The target is the Microcin J25-processing protein McjB C-terminal domain-containing protein from Pseudomonas.

Target sequence: MNRDELMNLFDPMQEAELECDGFSRVVASVLIEKGLKPTLMAGTLTIRDRSVQPHFWVTFDGWTIDYQVRRWLGNEPWIPHGVFHQSDTEAVYAGTEVAAYVIPTGIRTLMLMSTKDLISQSQG

Starting minibinder sequence: SRDYAAEMQAKIDTLRAIGLAPLGDLVERLSKQFPPETFYNRTSKKIDFVIARQKQILREAAQ

Computed backbone of the complex, before any changes:
């Protein structure tokens, strides 16, 4: 998959109320379900004098997939977001691979739906 | 030690009590398909936000 295809797949997930580990686990799950081989990573993200640990991200086909950088480290133009090559940024990712698996559809739906949508669909 | 299954059941009971029984039923069904701590860690925050928002909706409707 190219960068645009990855962005089309994952940009909509930004509306989910997910933490960085939850977001990255769904990213890995989606790619595994498509028969691809992503790497789910856990560790430390450092940009200049700012860092976050524990932090989770996905690597796939030379891409870094991380929509949660700005939540922790800020919104300056030199803070990356989304799908990017680590080498094009000031971000330093240091970590280890952790196990990834396909998340069951029902659990994934709960993770990805907004509270408003869950309420409106669950009136009974 | 924490009893994640019991904590999740309390949230399920609350969902049913505040008018969201279909979600309570779904969460209960899903909670039994996954290790309790893992399910709790993946879902509890979302469920808490739903509960808080629904309680607010109910308070406003009573005014």
């Amino acid at each position: 998959m190219n960068r645009d295809e990855l962005m089309n797949l994952f940009d909509p997930m930004q509306e989910a109320e997910l933490e960085c580990d939850g977001f990255s686990r769904v990213v890995a799950s989606v790619l595994i379900e498509k028969g691809l081989k992503p790497t789910l990573m856990a560790g430390t993200l450092t940009i200049r004098d700012r860092s976050v640990q524990p932090h989770f991200w996905v690597t796939f086909d030379g891409w870094t997939i991380d929509y949660q950088v700005r939540r922790w480290l800020g919104n300056e133009p030199w803070i990356p977001h989304g799908v990017f090559h680590q080498s094009d940024t000031e971000a330093v990712y240091a970590g280890t691979e952790v196990a990834a698996y396909v998340i069951p559809t029902g659990i994934r739906t709960l993770m990805l739906m907004s509270t408003k949508d869950l309420i409106s669909q669950s009136q009974g | 030690s924490r009893d994640y299954a019991a904590e999740m059941q309390a949230k399920i009971d609350t969902l049913r009590a505040i008018g969201l029984a279909p979600l309570g039923d779904l969460v209960e069904r899903l909670s039994k398909q996954f290790p309790p701590e893992t399910f709790y860690n993946r879902t509890s925050k979302k469920i808490d936000f739903v509960i808080a928002r629904q309680k607010q909706i109910l308070r406003e409707a009573a005014q």

All structures and outcomes here are computed predictions, and none has been tested by experiment.

What happens with K46->Y in the binder's third helix? In the starting sequence, our first working design, K46 hydrogen-bonds to the backbone of target M111 and M113 and rests against target L118.

Prediction: Binding is much weaker in the calculation, which cannot place this candidate reliably. A bulky ring probably cannot reproduce the hydrogen bonds of the lysine's amine. K46 stays.

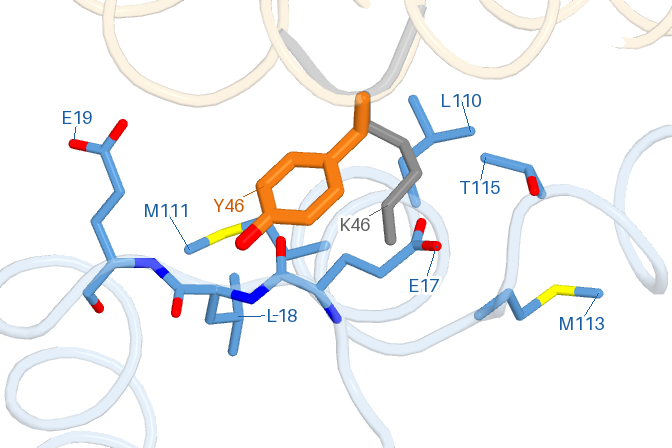
K46->Y laid onto the earlier design's pose, with the old side chain gray, the new one orange and target residues, including M111 and M113, blue. Throughout, dashed lines are the polar contacts of just the one model drawn; only those that persist from model to model count as bonds in the text.

How does K46->R fare? It keeps the positive charge of the lysine that reaches the backbone of target M111 and M113.

Prediction: The change is disfavored by the calculation, and the binding position is uncertain. Charge alone seems insufficient, so the size and shape of lysine's tip may matter too.

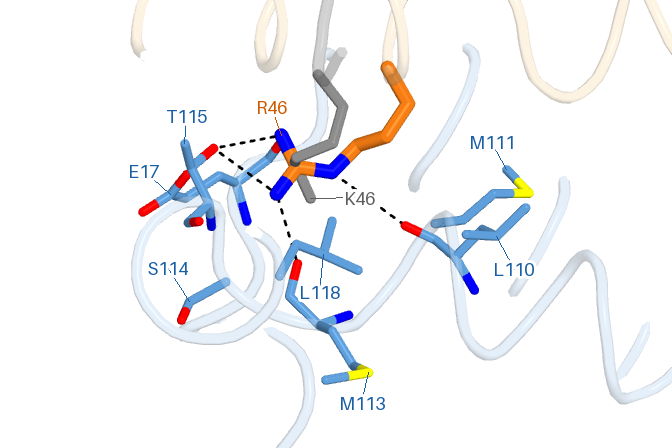
K46->R near target M111, M113 and L118.

What do L23->V and R53->E do together? Binder L23, in helix 2, grazes target L110, L118 and S122, while binder R53, in helix 3, lies against target K116 and I119.

Prediction: Predicted affinity is lower, and no dependable complex emerges. Shorter side chains may cover the target less well, but their effects cannot be separated from each other or from the charge reversal. Neither is kept.

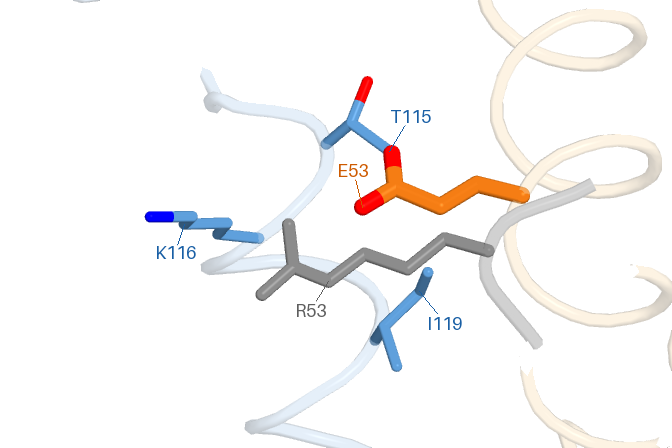
R53->E beside target T115, K116 and I119.

Does P22->K make a difference? This proline in binder helix 2 touches target S122 and G124.

Prediction: Computed affinity is about the same, so the working design keeps proline. K22 retains only the S122 contact. Elsewhere, binder L23 meets target L118 and binder K46 bonds to the backbone of target A16, with no net benefit.

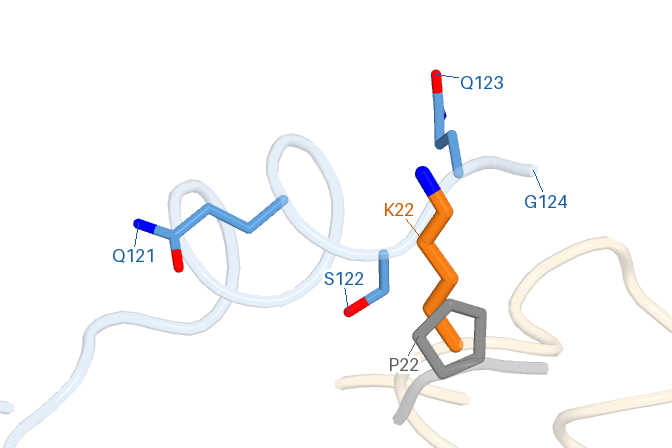
P22->K near target S122, Q123 and G124.

What follows from pairing V27->Y with K45->H? Binder V27, in helix 2, only brushes target L110. Binder K45, in helix 3, lies against target E19 and forms a salt bridge with it.

Prediction: Predicted binding is weaker, with no trustworthy placement, and both changes are dropped. A mostly neutral histidine may give up the salt bridge, or the tyrosine may crowd its neighbors.

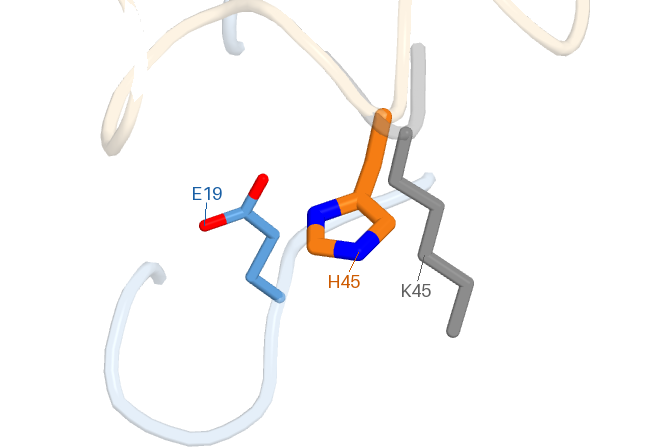
K45->H beside target E19.

What about V27->I alone? It adds one carbon to the valine at the edge of target L110.

Prediction: The calculation has no real preference, and valine stays. I27 still scarcely reaches L110, which may be why little shifts, although binder R53 picks up target T115.

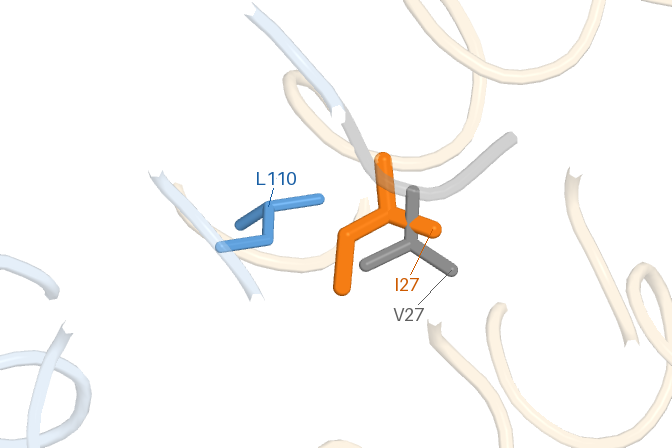
V27->I beside target L110.

How does a binder loop respond to G19->A? The glycine shares a backbone-to-backbone hydrogen bond with target G124.

Prediction: Predicted affinity is far lower, and the candidate has no well-defined position on the target. The loop may need a backbone shape that glycine adopts easily, or may lack room for a methyl group. G19 is retained.

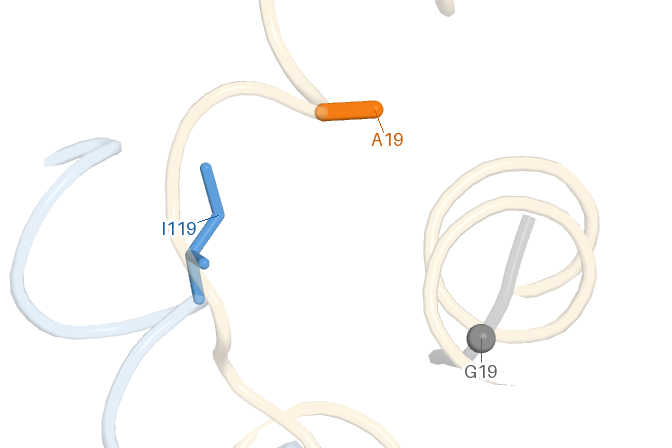
G19->A laid onto the earlier design's pose, near target I119.

What is the effect of R42->L in binder helix 3? The arginine touches target M111 and R25, putting two positive charges close together.

Prediction: Predicted binding is much stronger, and this candidate becomes the working design. L42 nestles among target R25, Y101, I103, I107 and M111. Binder L23 and T38 gain contacts with target L118 and Y101 respectively, and binder K45 forms a salt bridge with target D21. Leucine probably relieves the repulsion while filling a largely hydrophobic patch.

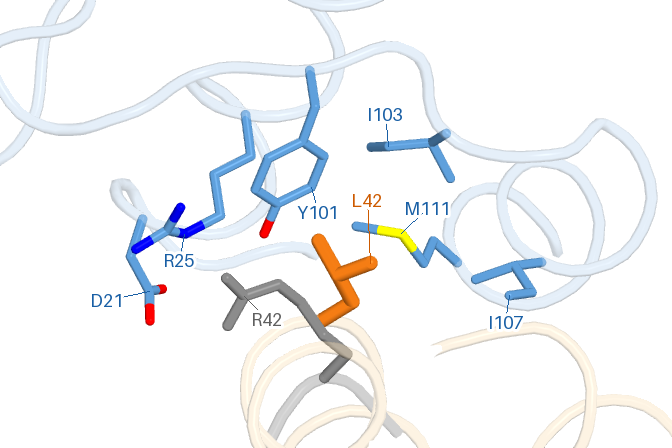
R42->L among target R25, Y101, I103, I107 and M111.

Where do F39->Y and F49->R lead? Both sit in binder helix 3, with F39 against target I107 and F49 against target E19.

Prediction: The pair is favored by the calculation and joins the working design. Y39 still touches I107, while R49 forms a salt bridge with E19 and a hydrogen bond to the backbone of target E17. Binder L42 loses target I107, binder K45 its bridge to target D21, and binder K46 its packing with target M111. Pairing arginine with an acidic loop is a plausible source of the gain, though this candidate isolates neither change.

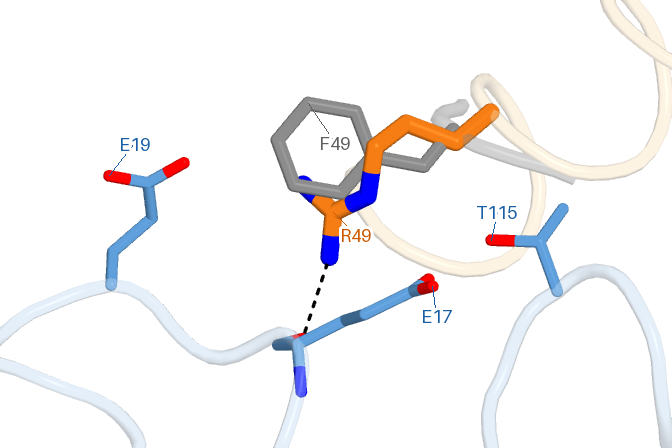
F49->R near target E17, E19 and T115.

How does R49->H compare? The arginine engages the side chain of target E19 and the backbone of target E17.

Prediction: Modelled affinity is lower, so R49 stays. H49 only skims target E19 and T115, although binder K46 regains its packing with target M111. Histidine likely lacks the reach and steady charge that suit this loop.

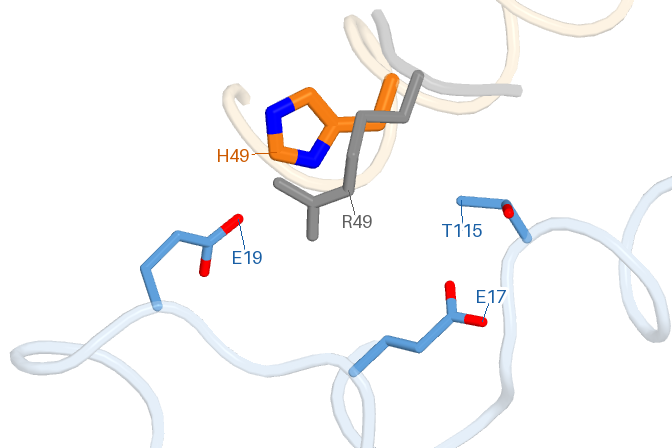
R49->H near target E17, E19 and T115.

What if P22->K is combined with A61->K? Binder P22 touches target S122, while A61, late in binder helix 3, has no consistent target partner.

Prediction: Predicted binding is essentially unchanged, and neither lysine is adopted. K22 still touches S122, and K61 finds no steady partner. Added contacts, including binder L20 with target Q123 and a salt bridge from binder K46 to target E17, bring no evident advantage.

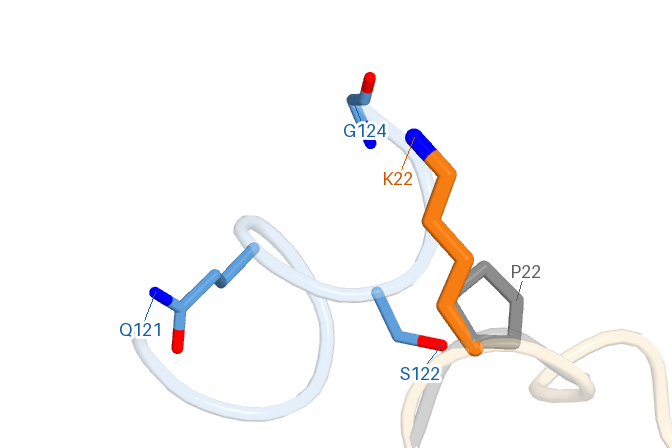
P22->K near target Q121, S122 and G124.

Does N41->D matter? This asparagine in binder helix 3 makes no lasting contact with the target.

Prediction: The calculation disfavors it, and N41 remains. D41 has no steady partner either. Binder L30 loses target L110, while other contacts appear, such as binder L42 with target I107. These mixed shifts do not explain the result.

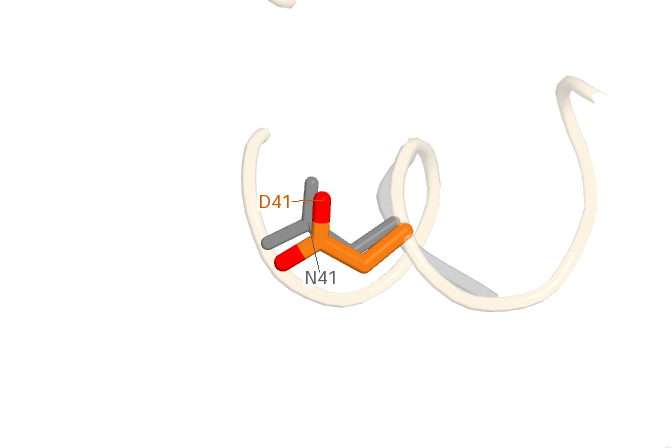
N41->D, with no target residue close enough to be drawn.

What does P22->T do? The proline it replaces leans on target S122.

Prediction: Predicted affinity is lower, and proline is kept. T22 holds the S122 contact and binder K46 gains a bond to the backbone of target E17, but binder L30 loses target L110. Since lysine is tolerated here, proline itself seems dispensable; threonine's branching near the backbone may suit this helix less well.

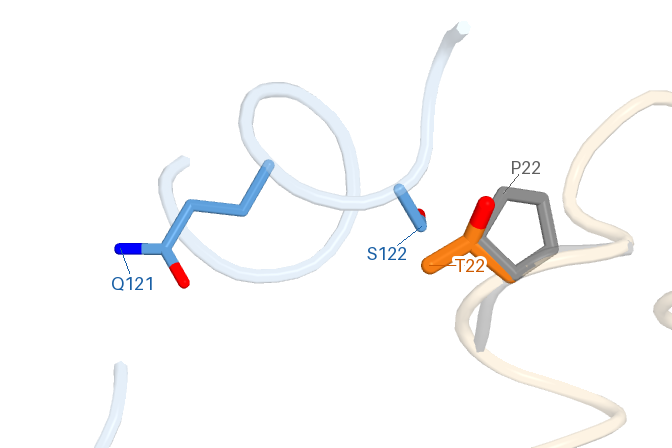
P22->T beside target Q121 and S122.

How does an uncharged side chain perform in R53->M? The arginine stretches along target T115, K116 and I119.

Prediction: Computed binding is weaker, so arginine stays. M53 touches the same residues. Binder G19 and P22 gain contacts with the end of the target chain, while binder L23 and L30 lose target L118 and L110 respectively. The local contacts offer no explanation, but the binder may sit differently.

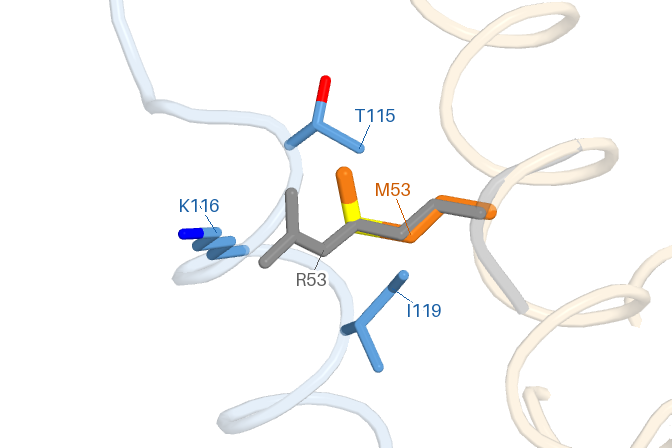
R53->M against target T115, K116 and I119.

What comes of K45->R? In the working design, this lysine makes only glancing contact with target E19 and D21.

Prediction: Predicted affinity is higher, and R45 enters the working design. It lies against E19 and forms salt bridges with both acids, while binder K46 gains one with target E17. Arginine's longer reach and broad charged tip probably let it span the two carboxylates.

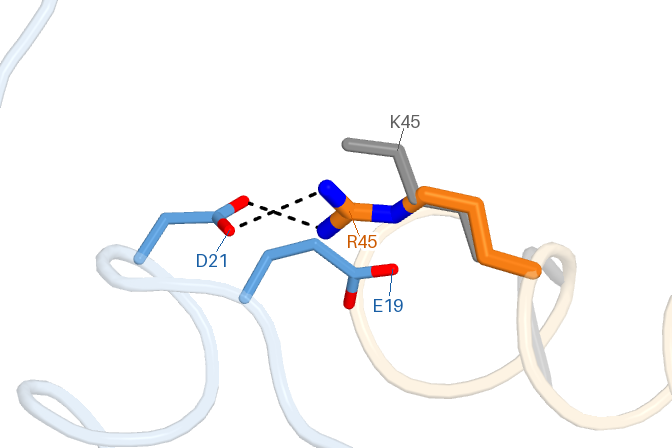
K45->R beside target E19 and D21.

How does K46->Y behave in this setting? The lysine now pairs with target E17, bonds to the backbone of target M111 and M113, and lies against target M111 and L118.

Prediction: The change is strongly disfavored by the calculation, which again finds no reliable arrangement. With arginine also disfavored earlier, the site appears to need lysine's slender chain and compact amine. K46 is kept.

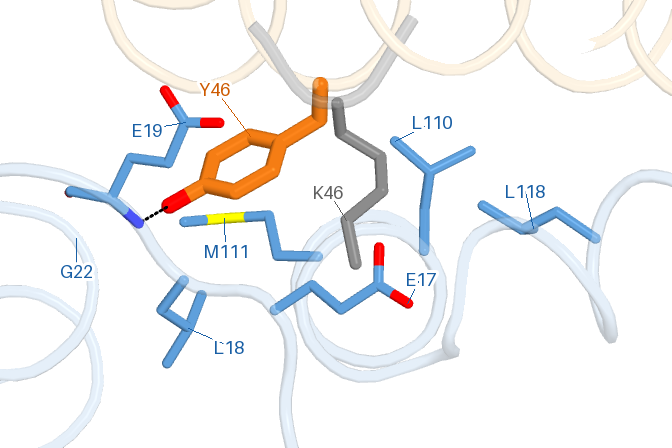
K46->Y among target E17, E19, M111 and L118.

What results from R49->F with V50->S? Binder R49 holds target E19 and the backbone of target E17, and its helix neighbor V50 sits against target T115, L118 and I119.

Prediction: Modelled binding is far weaker, and the pair is set aside. F49 hardly reaches target E19 and T115, and S50 only grazes the valine's former partners. Binder R45 and K46 lose their salt bridges to target D21 and E17 respectively. Lost charge pairing and lost hydrophobic cover could both contribute, in unknown shares.

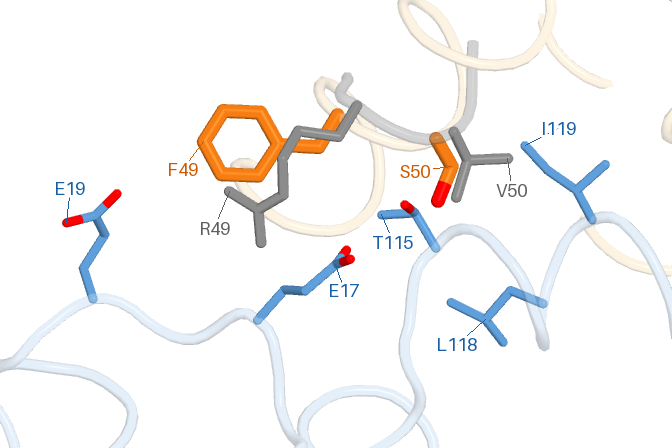
V50->S and R49->F near target E17, E19, T115, L118 and I119.

How do L20->Q and L42->I work out together? Binder L20, in a loop, touches target I119 and S122, while binder L42 contacts target R25, I103 and M111.

Prediction: Predicted affinity is much lower, so both leucines stay. Q20 trades its packing for a hydrogen bond to S122, and I42 keeps only M111. Binder F34 and T38 pick up target I103 and R25, but binder L23 loses its backbone bond to target S122, and the salt bridges to target D21 and E17 disappear. Polarity at position 20, altered branching at 42, or both may be responsible.

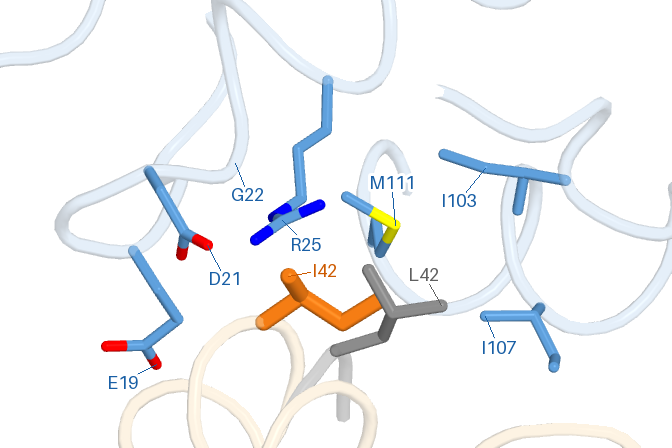
L42->I near target R25, I103, I107 and M111.

What does L30->N bring to binder helix 2? The leucine covers target G106, I107 and L110.

Prediction: Predicted binding is weaker, and leucine is retained. N30 bonds to the backbone of G106 and still touches I107, but no longer covers L110. Binder Q54 gains target I119, while binder L23 loses its backbone bond to target S122. The new hydrogen bond apparently does not repay the lost hydrophobic contact.

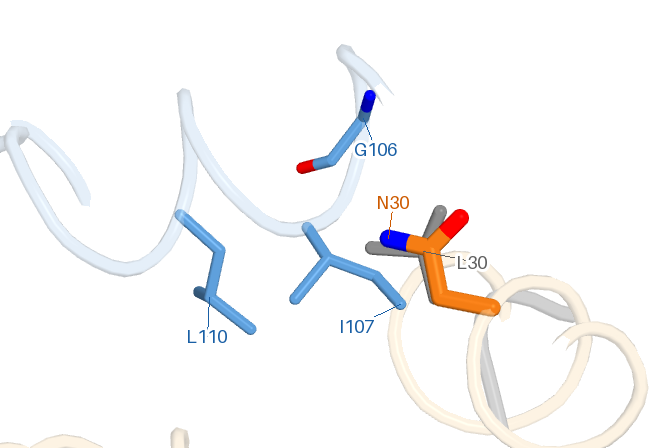
L30->N beside target G106, I107 and L110.

The best design in the series carries F39->Y, R42->L, K45->R and F49->R, and its predicted binding is much stronger than that of the start, with a confidently modelled interface.

Final sequence: SRDYAAEMQAKIDTLRAIGLAPLGDLVERLSKQFPPETYYNLTSRKIDRVIARQKQILREAAQ

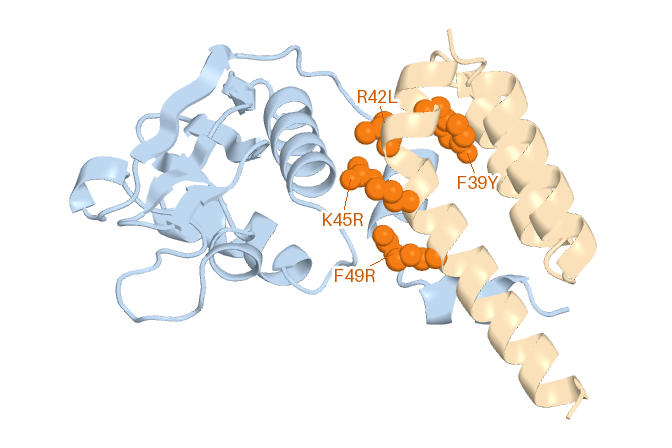
The whole final complex, with the target pale blue, the binder pale orange and side chains that differ from the start as orange spheres.

For this target, the predictions favor a binder whose third helix brings positive charge to the acidic residues and nonpolar side chains to the hydrophobic surface beside them. Arginines at binder positions 45 and 49 engage target E19, D21 and the backbone of E17. Binder position 46 prefers lysine, which pairs with target E17 and bonds to the backbone of target M111 and M113. At binder position 42, next to target R25, I103 and M111, leucine is strongly favored over arginine.

Binder L20, L23, V50, R53 and I57 cover the target helix around T115, L118 and I119, while binder L30, F34, Y39 and T43 cover the region of target I107 and L110. The calculations favor keeping this cover largely hydrophobic, with arginine at 53 and glycine at 19. Lysine at binder positions 22 and 61, or isoleucine at 27, makes little predicted difference.

The predictions argue against positive charge beside target R25, bulkier replacements for binder K46 or G19, histidine at 49, threonine at 22 and aspartate at 41. They also disfavor a polar side chain in place of binder L30, and possibly of L20 and V50, which are varied only alongside other changes.